User: The target is a KTSC domain-containing protein from unclassified Acidobacteriota: MTAATPAHVEYVGFRATVTRREYTLRVRQGVDAEDFTLVIPNEAFLAHRARYQDAPEICYLKLQRELAASPGTRPARLLSVTDQDLEEYRVAHAPKSPGRAKTPPSQAPPAR
The starting nanobody, numbered sequentially: EVQLVESGGGLVQAGGSLRLSCVASGIIGSGNIMAWYRQPPGNERDWVATIGPIGTLYADSVKGRFTVSRDNAKNTLYLQMNSLEPEDTATYYCWDSRSKIWGQGTLVTVSS

Modelled complex:
Amino acid sequence: MTAATPAHVEYVGFRATVTRREYTLRVRQGVDAEDFTLVIPNEAFLAHRARYQDAPEICYLKLQRELAASPGTRPARLLSVTDQDLEEYRVAHAPKSPGRAKTPPSQAPPAR
Amino acid sequence: EVQLVESGGGLVQAGGSLRLSCVASGIIGSGNIMAWYRQPPGNERDWVATIGPIGTLYADSVKGRFTVSRDNAKNTLYLQMNSLEPEDTATYYCWDSRSKIWGQGTLVTVSS
Repeated sequence: MTAATPAHVEYVGFRATVTRREYTLRVRQGVDAEDFTLVIPNEAFLAHRARYQDAPEICYLKLQRELAASPGTRPARLLSVTDQDLEEYRVAHAPKSPGRAKTPPSQAPPAR
Repeated sequence: EVQLVESGGGLVQAGGSLRLSCVASGIIGSGNIMAWYRQPPGNERDWVATIGPIGTLYADSVKGRFTVSRDNAKNTLYLQMNSLEPEDTATYYCWDSRSKIWGQGTLVTVSS
């Protein structure tokens, strides 16, 4: 039933303009290949919301989410990386500490 | 809770090879995105490679020399590093997208 030809992604490169960087990812499945352009505004880098060296992975994660959201539907070939995408990247990659994961049992005295 | 443990680091001469492992103590699944990062001494953590459902992606500095793979039956992520250069010296970390956690790292030292 399911013909699971694994998808392969290639980071093709980027093109810089005066306002944005445009990253091209090529997704190949079997003999089919599709190019997606992921756009990050220059302001995101200048404001330190993103680092240049992380951009290919940021774009990969964005493309993965878009493809997963609509498995039977073609996503747009031009995708904008939003400030929310950048925030999620930073949060997901922050070091995690053991937090206060345990809630003490309820020990409240009887109300008066 | 998922924990990630990296291993396989060590001292190697330039031109040599190493294979790093990252073993997860929880269920990771093939739908996760996992990544390798590295932190050279005195520097920020840099992205190296990513593997997920749409395929693999590599930083330009390692493309053609490093191969990321995983064995879902063993809950293990691998990084095969060939043609190592002194610039590859770093602590290597794995990261998991579902749990959003980092491993503790394994040190790779490449001598000339």

Model: All structures and binding effects here are predicted from modelled interfaces, not measured.

User: Is binding impaired by W95L in the nanobody's CDR3?

Model: Not at all; it's predicted to be enhanced, so this design becomes the running best. W95 rests against target A92 and H93 and hydrogen-bonds to the A92 backbone. Leucine keeps only the H93 contact, while binder L57 picks up target E10 and L25. The smaller side chain may let the nanobody settle better.

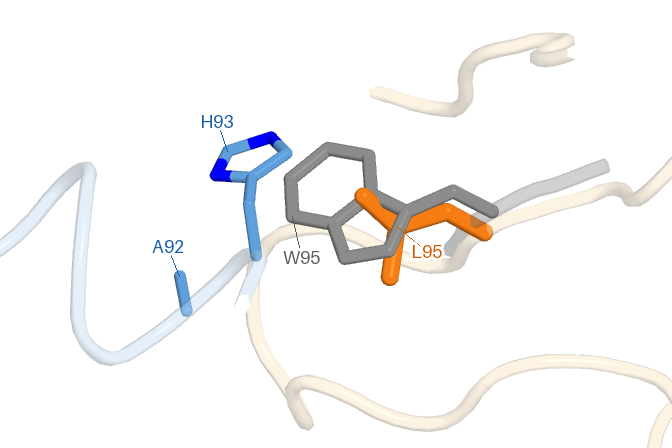
W95L beside target A92 and H93, with the old side chain gray, the new one orange and target residues blue. Here and below, any dashes link polar atoms that lie close in one sampled model; the text counts only contacts that most of the models share.

User: True or false: the T50E, L57I variant would outperform the running best.

Model: False, it's predicted to underperform badly. In CDR2, T50 hydrogen-bonds to target E57, and L57 lies across target V9, E10, Y11, L25, P56 and Y60. The variant has no reliable bound structure. Glutamate may repel target E57, and isoleucine's earlier branch may fit poorly.

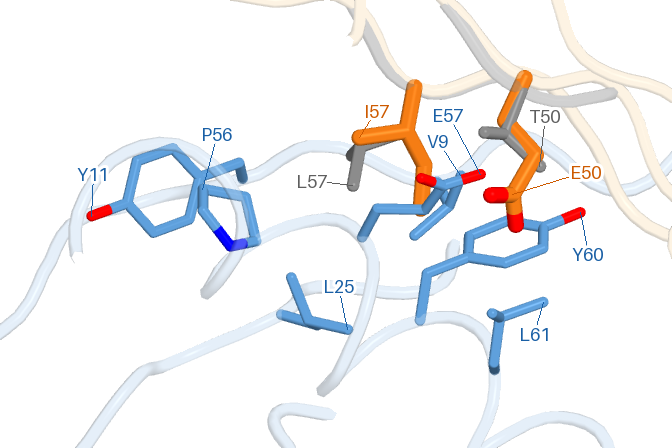
L57I and T50E laid onto the earlier pose, near target Y11, E57 and Y60.

User: Is the interaction likely to be reinforced by G52P, L57V and L95F?

Model: No, it's expected to be severely undermined, and the new contacts are uncertain. Proline could distort the backbone through which binder G52 hydrogen-bonds to target Y60. Valine shortens the reach of binder position 57, and phenylalanine adds bulk beside target H93. Any of these could contribute.

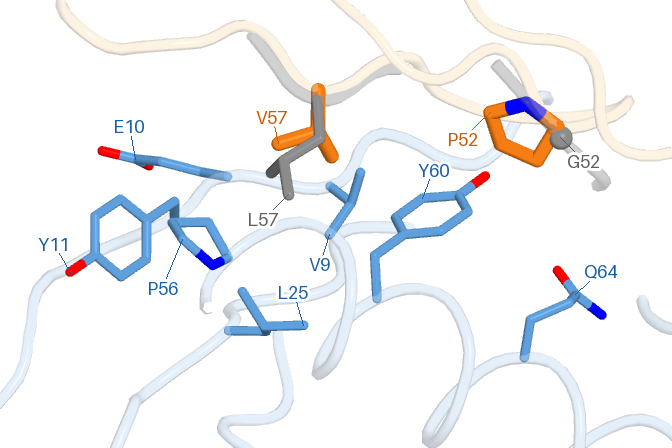
L57V and G52P overlaid on the earlier pose, with target V9, P56 and Y60.

User: T50Y with P53Y: good idea or bad idea for binding?

Model: Bad idea; predicted binding drops sharply. Binder T50 nestles against target E57 and Y60, and binder P53 against target Q64. No convincing complex emerges, perhaps because these sites lack room for tyrosine rings.

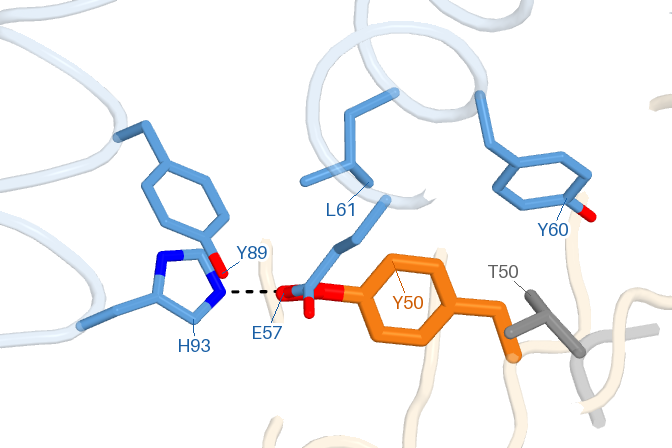
T50Y among target E57, Y60, L61, Y89 and H93.

User: Is binding impaired by I54M and L57R?

Model: Yes, heavily impaired in the prediction. In CDR2, I54 contacts target Y60, L63, Q64 and L67, with backbone hydrogen bonds to target V9 and Q64. The variant can't be placed reliably. Methionine is more flexible, and arginine may bring an unwelcome charge into the largely nonpolar patch under binder L57.

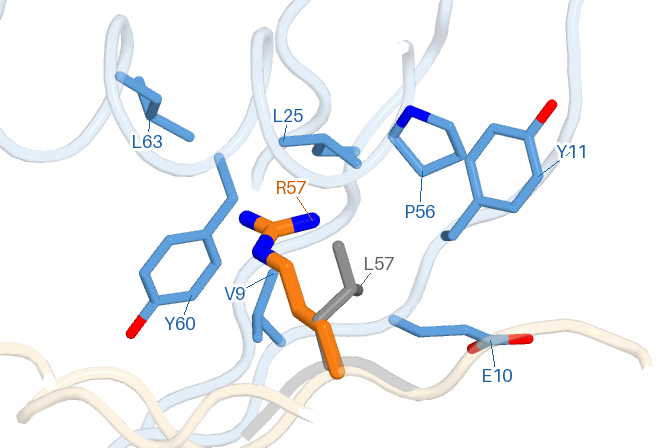
L57R laid onto the earlier pose, near target V9, Y11, L25 and Y60.

User: True or false: G31D, I33T and S97L together would beat the running best.

Model: True, they're predicted to bind better, and all three carry forward. In CDR1, I33 leans on target Y60, L61 and Q64; threonine trades that packing for a hydrogen bond to Q64. In CDR3, S97 just grazes target L61, whereas leucine also brushes E57, A92 and H93. Binder position 31 has no lasting contact either way.

Elsewhere, binder W102 gains a hydrogen bond to the target's A94 backbone, binder Y37 loses its packing with target E57, and binder I54 loses target L67 and its bond to Q64. The new polar pairing and added nonpolar surface may outweigh those losses, but no single replacement can take the credit.

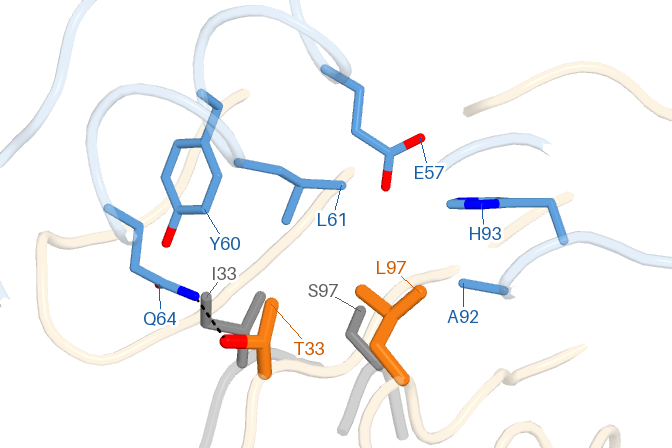
I33T and S97L with target E57, Y60, L61, Q64, A92 and H93.

User: Is the interaction likely to be reinforced by N32D?

Model: No, it's predicted to stay about as is, so the running best stands. Neither side chain at this CDR1 position steadily contacts the target, which may explain why the charge matters little. Binder Y37 regains its packing with target E57, without clear benefit.

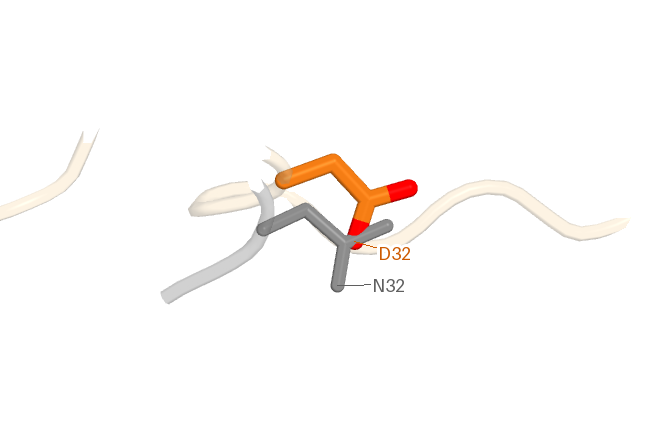
N32D, with no target residue close enough to draw.

User: T50F plus I54N: good idea or bad?

Model: Bad; computed binding falls steeply, leaving no dependable pose. Phenylalanine lacks the hydroxyl that binder T50 offers target E57. Asparagine puts a polar amide where binder I54 meets target Y60, L63 and Q64. Both plausibly mismatch their surroundings.

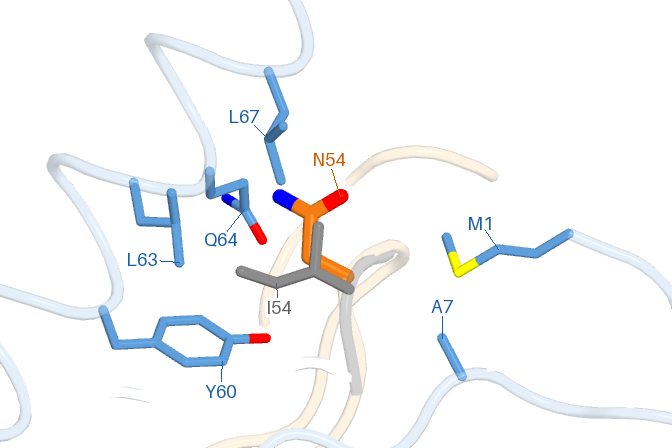
I54N overlaid on the earlier pose, near target Y60, L63, Q64 and L67.

User: Is binding impaired by I54L, G55D and L97I?

Model: Yes, predicted binding is greatly impaired, and the docking becomes uncertain. Binder G55 hydrogen-bonds through its backbone to target Y60, in a turn that may need glycine's flexibility. The other replacements stay nonpolar but move a branch, which could also disturb the fit.

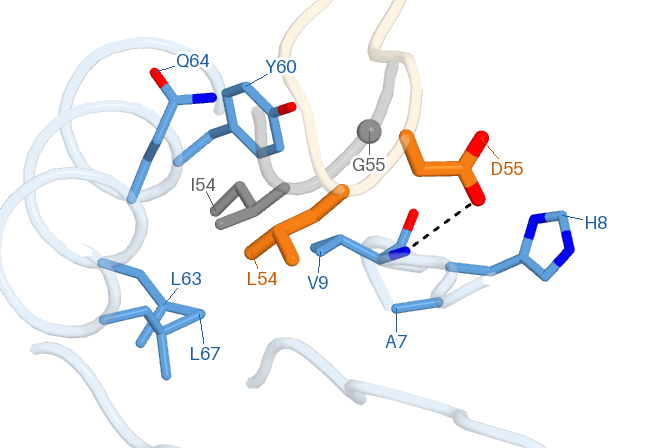
I54L and G55D with target V9, Y60, L63 and Q64.

User: True or false: the I54M, G55Y variant would outperform the running best.

Model: False, it's expected to fall far short. Both original residues engage target Y60, and no trustworthy structure shows what replaces those contacts. A large ring in place of glycine could crowd the turn, though methionine may share the blame.

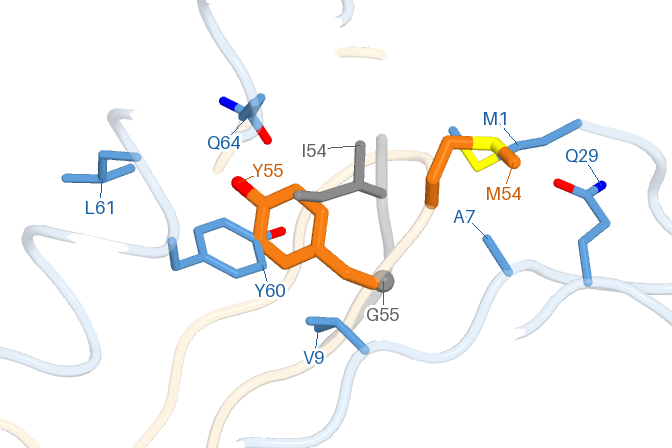
I54M and G55Y laid onto the earlier pose, near target V9, Y60 and Q64.

User: Are T50Y, G52S and P53K likely to reinforce the interaction?

Model: No, they're predicted to undermine it badly, with no clear binding arrangement left. The compact originals hold CDR2 against target E57, Y60 and Q64. Enlarging all three may push the loop off that helix.

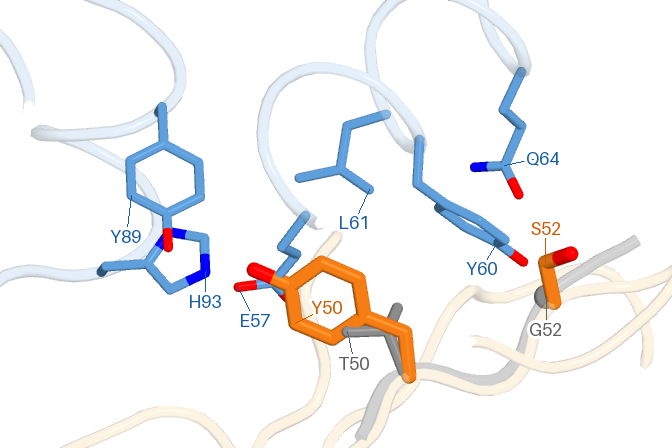
T50Y and G52S overlaid on the earlier pose, with target E57, Y60 and Q64.

User: L57F alone: good idea or bad idea?

Model: Bad idea; modelled binding plunges. Leucine fits against target V9, E10, Y11, P56 and Y60, while phenylalanine yields no credible pose. This single replacement suggests that being hydrophobic isn't enough here: size and shape matter too.

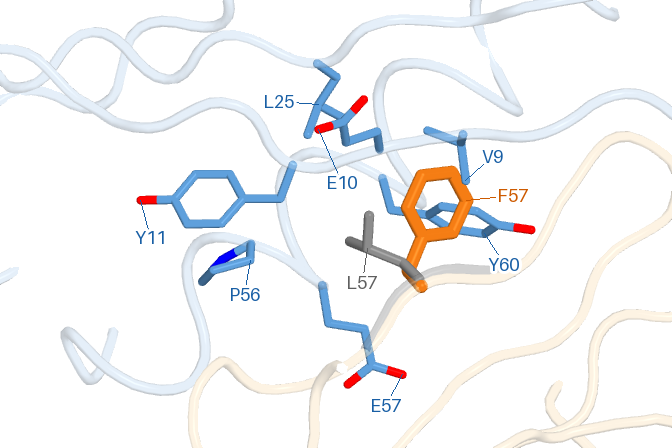
L57F laid onto the earlier pose, among target V9, Y11, P56 and Y60.

User: Is binding impaired by G29S, L95W and L97G?

Model: Yes, it's predicted to be impaired. Tryptophan recovers its packing and hydrogen bond with target A92, and binder W102 gains a bond to the target's H93 backbone. Glycine loses leucine's light contacts with target E57, L61, A92 and H93, while binder position 29 remains without a steady partner. The contacts don't readily explain the decline, though it agrees with the earlier preference for binder L95.

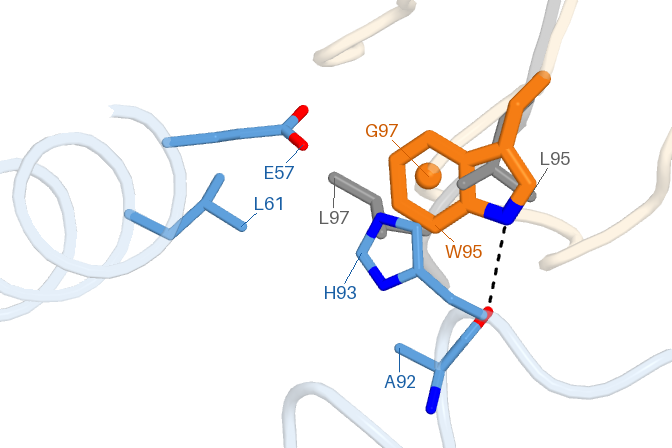
L95W and L97G beside target E57, L61, A92 and H93.

User: True or false: T50L, G52S and L95F would improve on the running best.

Model: False, predicted binding is far weaker, and the complex is unresolved. Leucine can't supply threonine's hydrogen bond to target E57, serine may crowd glycine's approach to target Y60, and phenylalanine may fit less well than leucine against target H93.

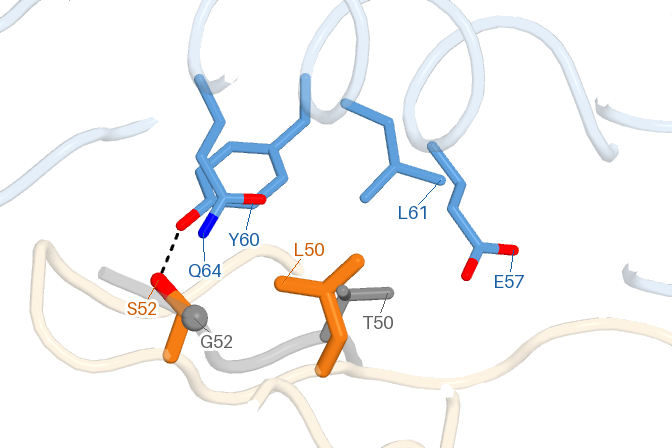
T50L and G52S with target E57, Y60, L61 and Q64.

User: Is the interaction likely to be reinforced by N32D with P53A?

Model: Yes, likely reinforced according to the prediction, and both join the running best. Alanine keeps proline's contact with target Q64 and adds a backbone hydrogen bond to it, plausibly through the amide hydrogen that proline lacks. Binder D32 still has no steady contact, and N32D alone ties, so P53A probably drives the gain.

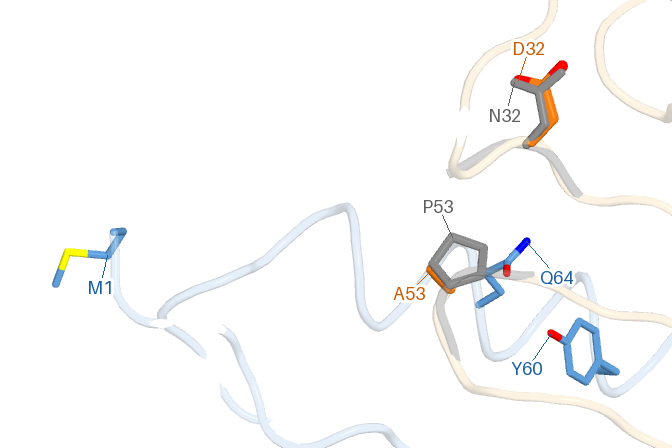
P53A and N32D with target M1, Y60 and Q64.

User: G52S and I54V: good idea or bad for binding?

Model: Bad; expected affinity drops a long way, and the nanobody finds no settled position. Serine may disrupt binder G52's backbone bond to target Y60, while valine offers less surface than isoleucine to target Y60, L63 and Q64.

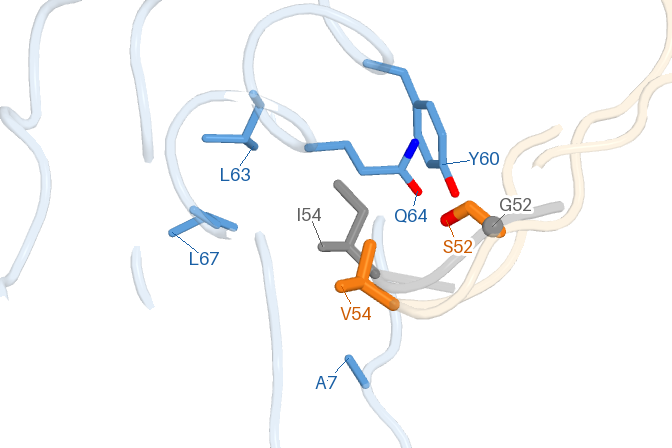
I54V and G52S overlaid on the earlier pose, near target Y60, L63 and Q64.

User: Is binding impaired by T50K, G52M and I54F?

Model: Yes, severely, by the prediction. Lysine could in principle pair with target E57, threonine's partner, but no reliable structure supports that. All three replacements add bulk where CDR2 meets target Y60, so crowding is a reasonable guess.

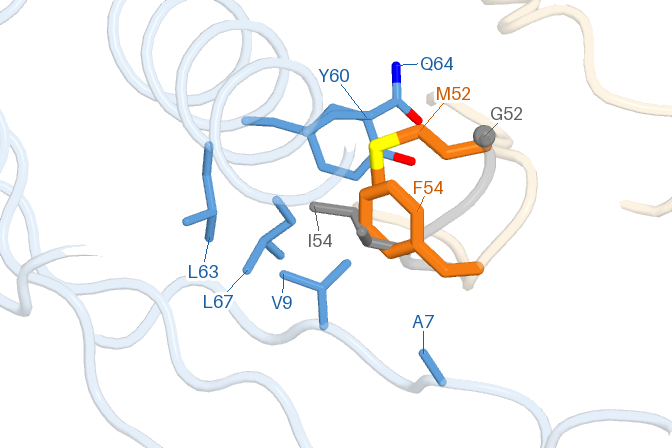
I54F and G52M laid onto the earlier pose, near target Y60, L63 and Q64.

User: Which design is best overall?

Model: The one carrying G31D, N32D, I33T, P53A, W95L and S97L, which has a confidently modelled interface and is predicted to bind far better than the start: EVQLVESGGGLVQAGGSLRLSCVASGIIGSDDTMAWYRQPPGNERDWVATIGAIGTLYADSVKGRFTVSRDNAKNTLYLQMNSLEPEDTATYYCLDLRSKIWGQGTLVTVSS

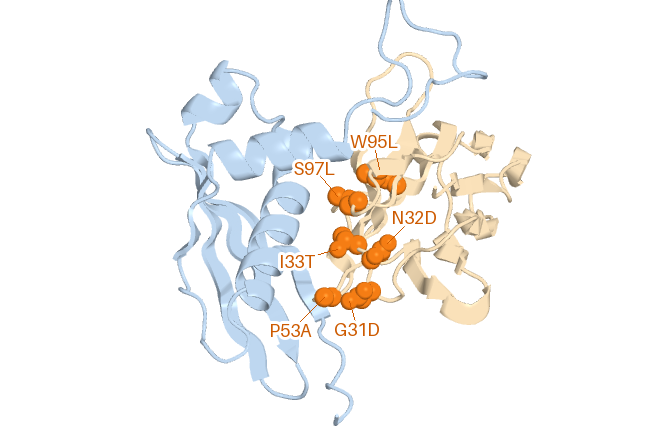
The final complex, target pale blue and binder pale orange, with side chains that differ from the start as orange spheres.

User: What does this target want from a binder?

Model: The predictions favor a compact CDR2 against the target helix bearing E57, Y60 and Q64. On the binder, that means a small hydroxyl at 50, glycines at 52 and 55, alanine at 53, and aliphatic I54 and L57. They also favor leucine over tryptophan at 95 and, as part of a joint change, T33 bonding to target Q64 and L97 touching target H93.

The binder's framework contributes contacts that no replacement tests. Y37 hydrogen-bonds to target E57, Y89 and H93, E44 forms a salt bridge with target R51, W47 covers target P56 and E57, and W102 lies against target H93 and K96.

The predictions argue against phenylalanine at binder 57, and against added bulk or charge at 50, 52 and 55 or reshaping 54. Those last four positions change only in combinations, so their individual needs are less certain.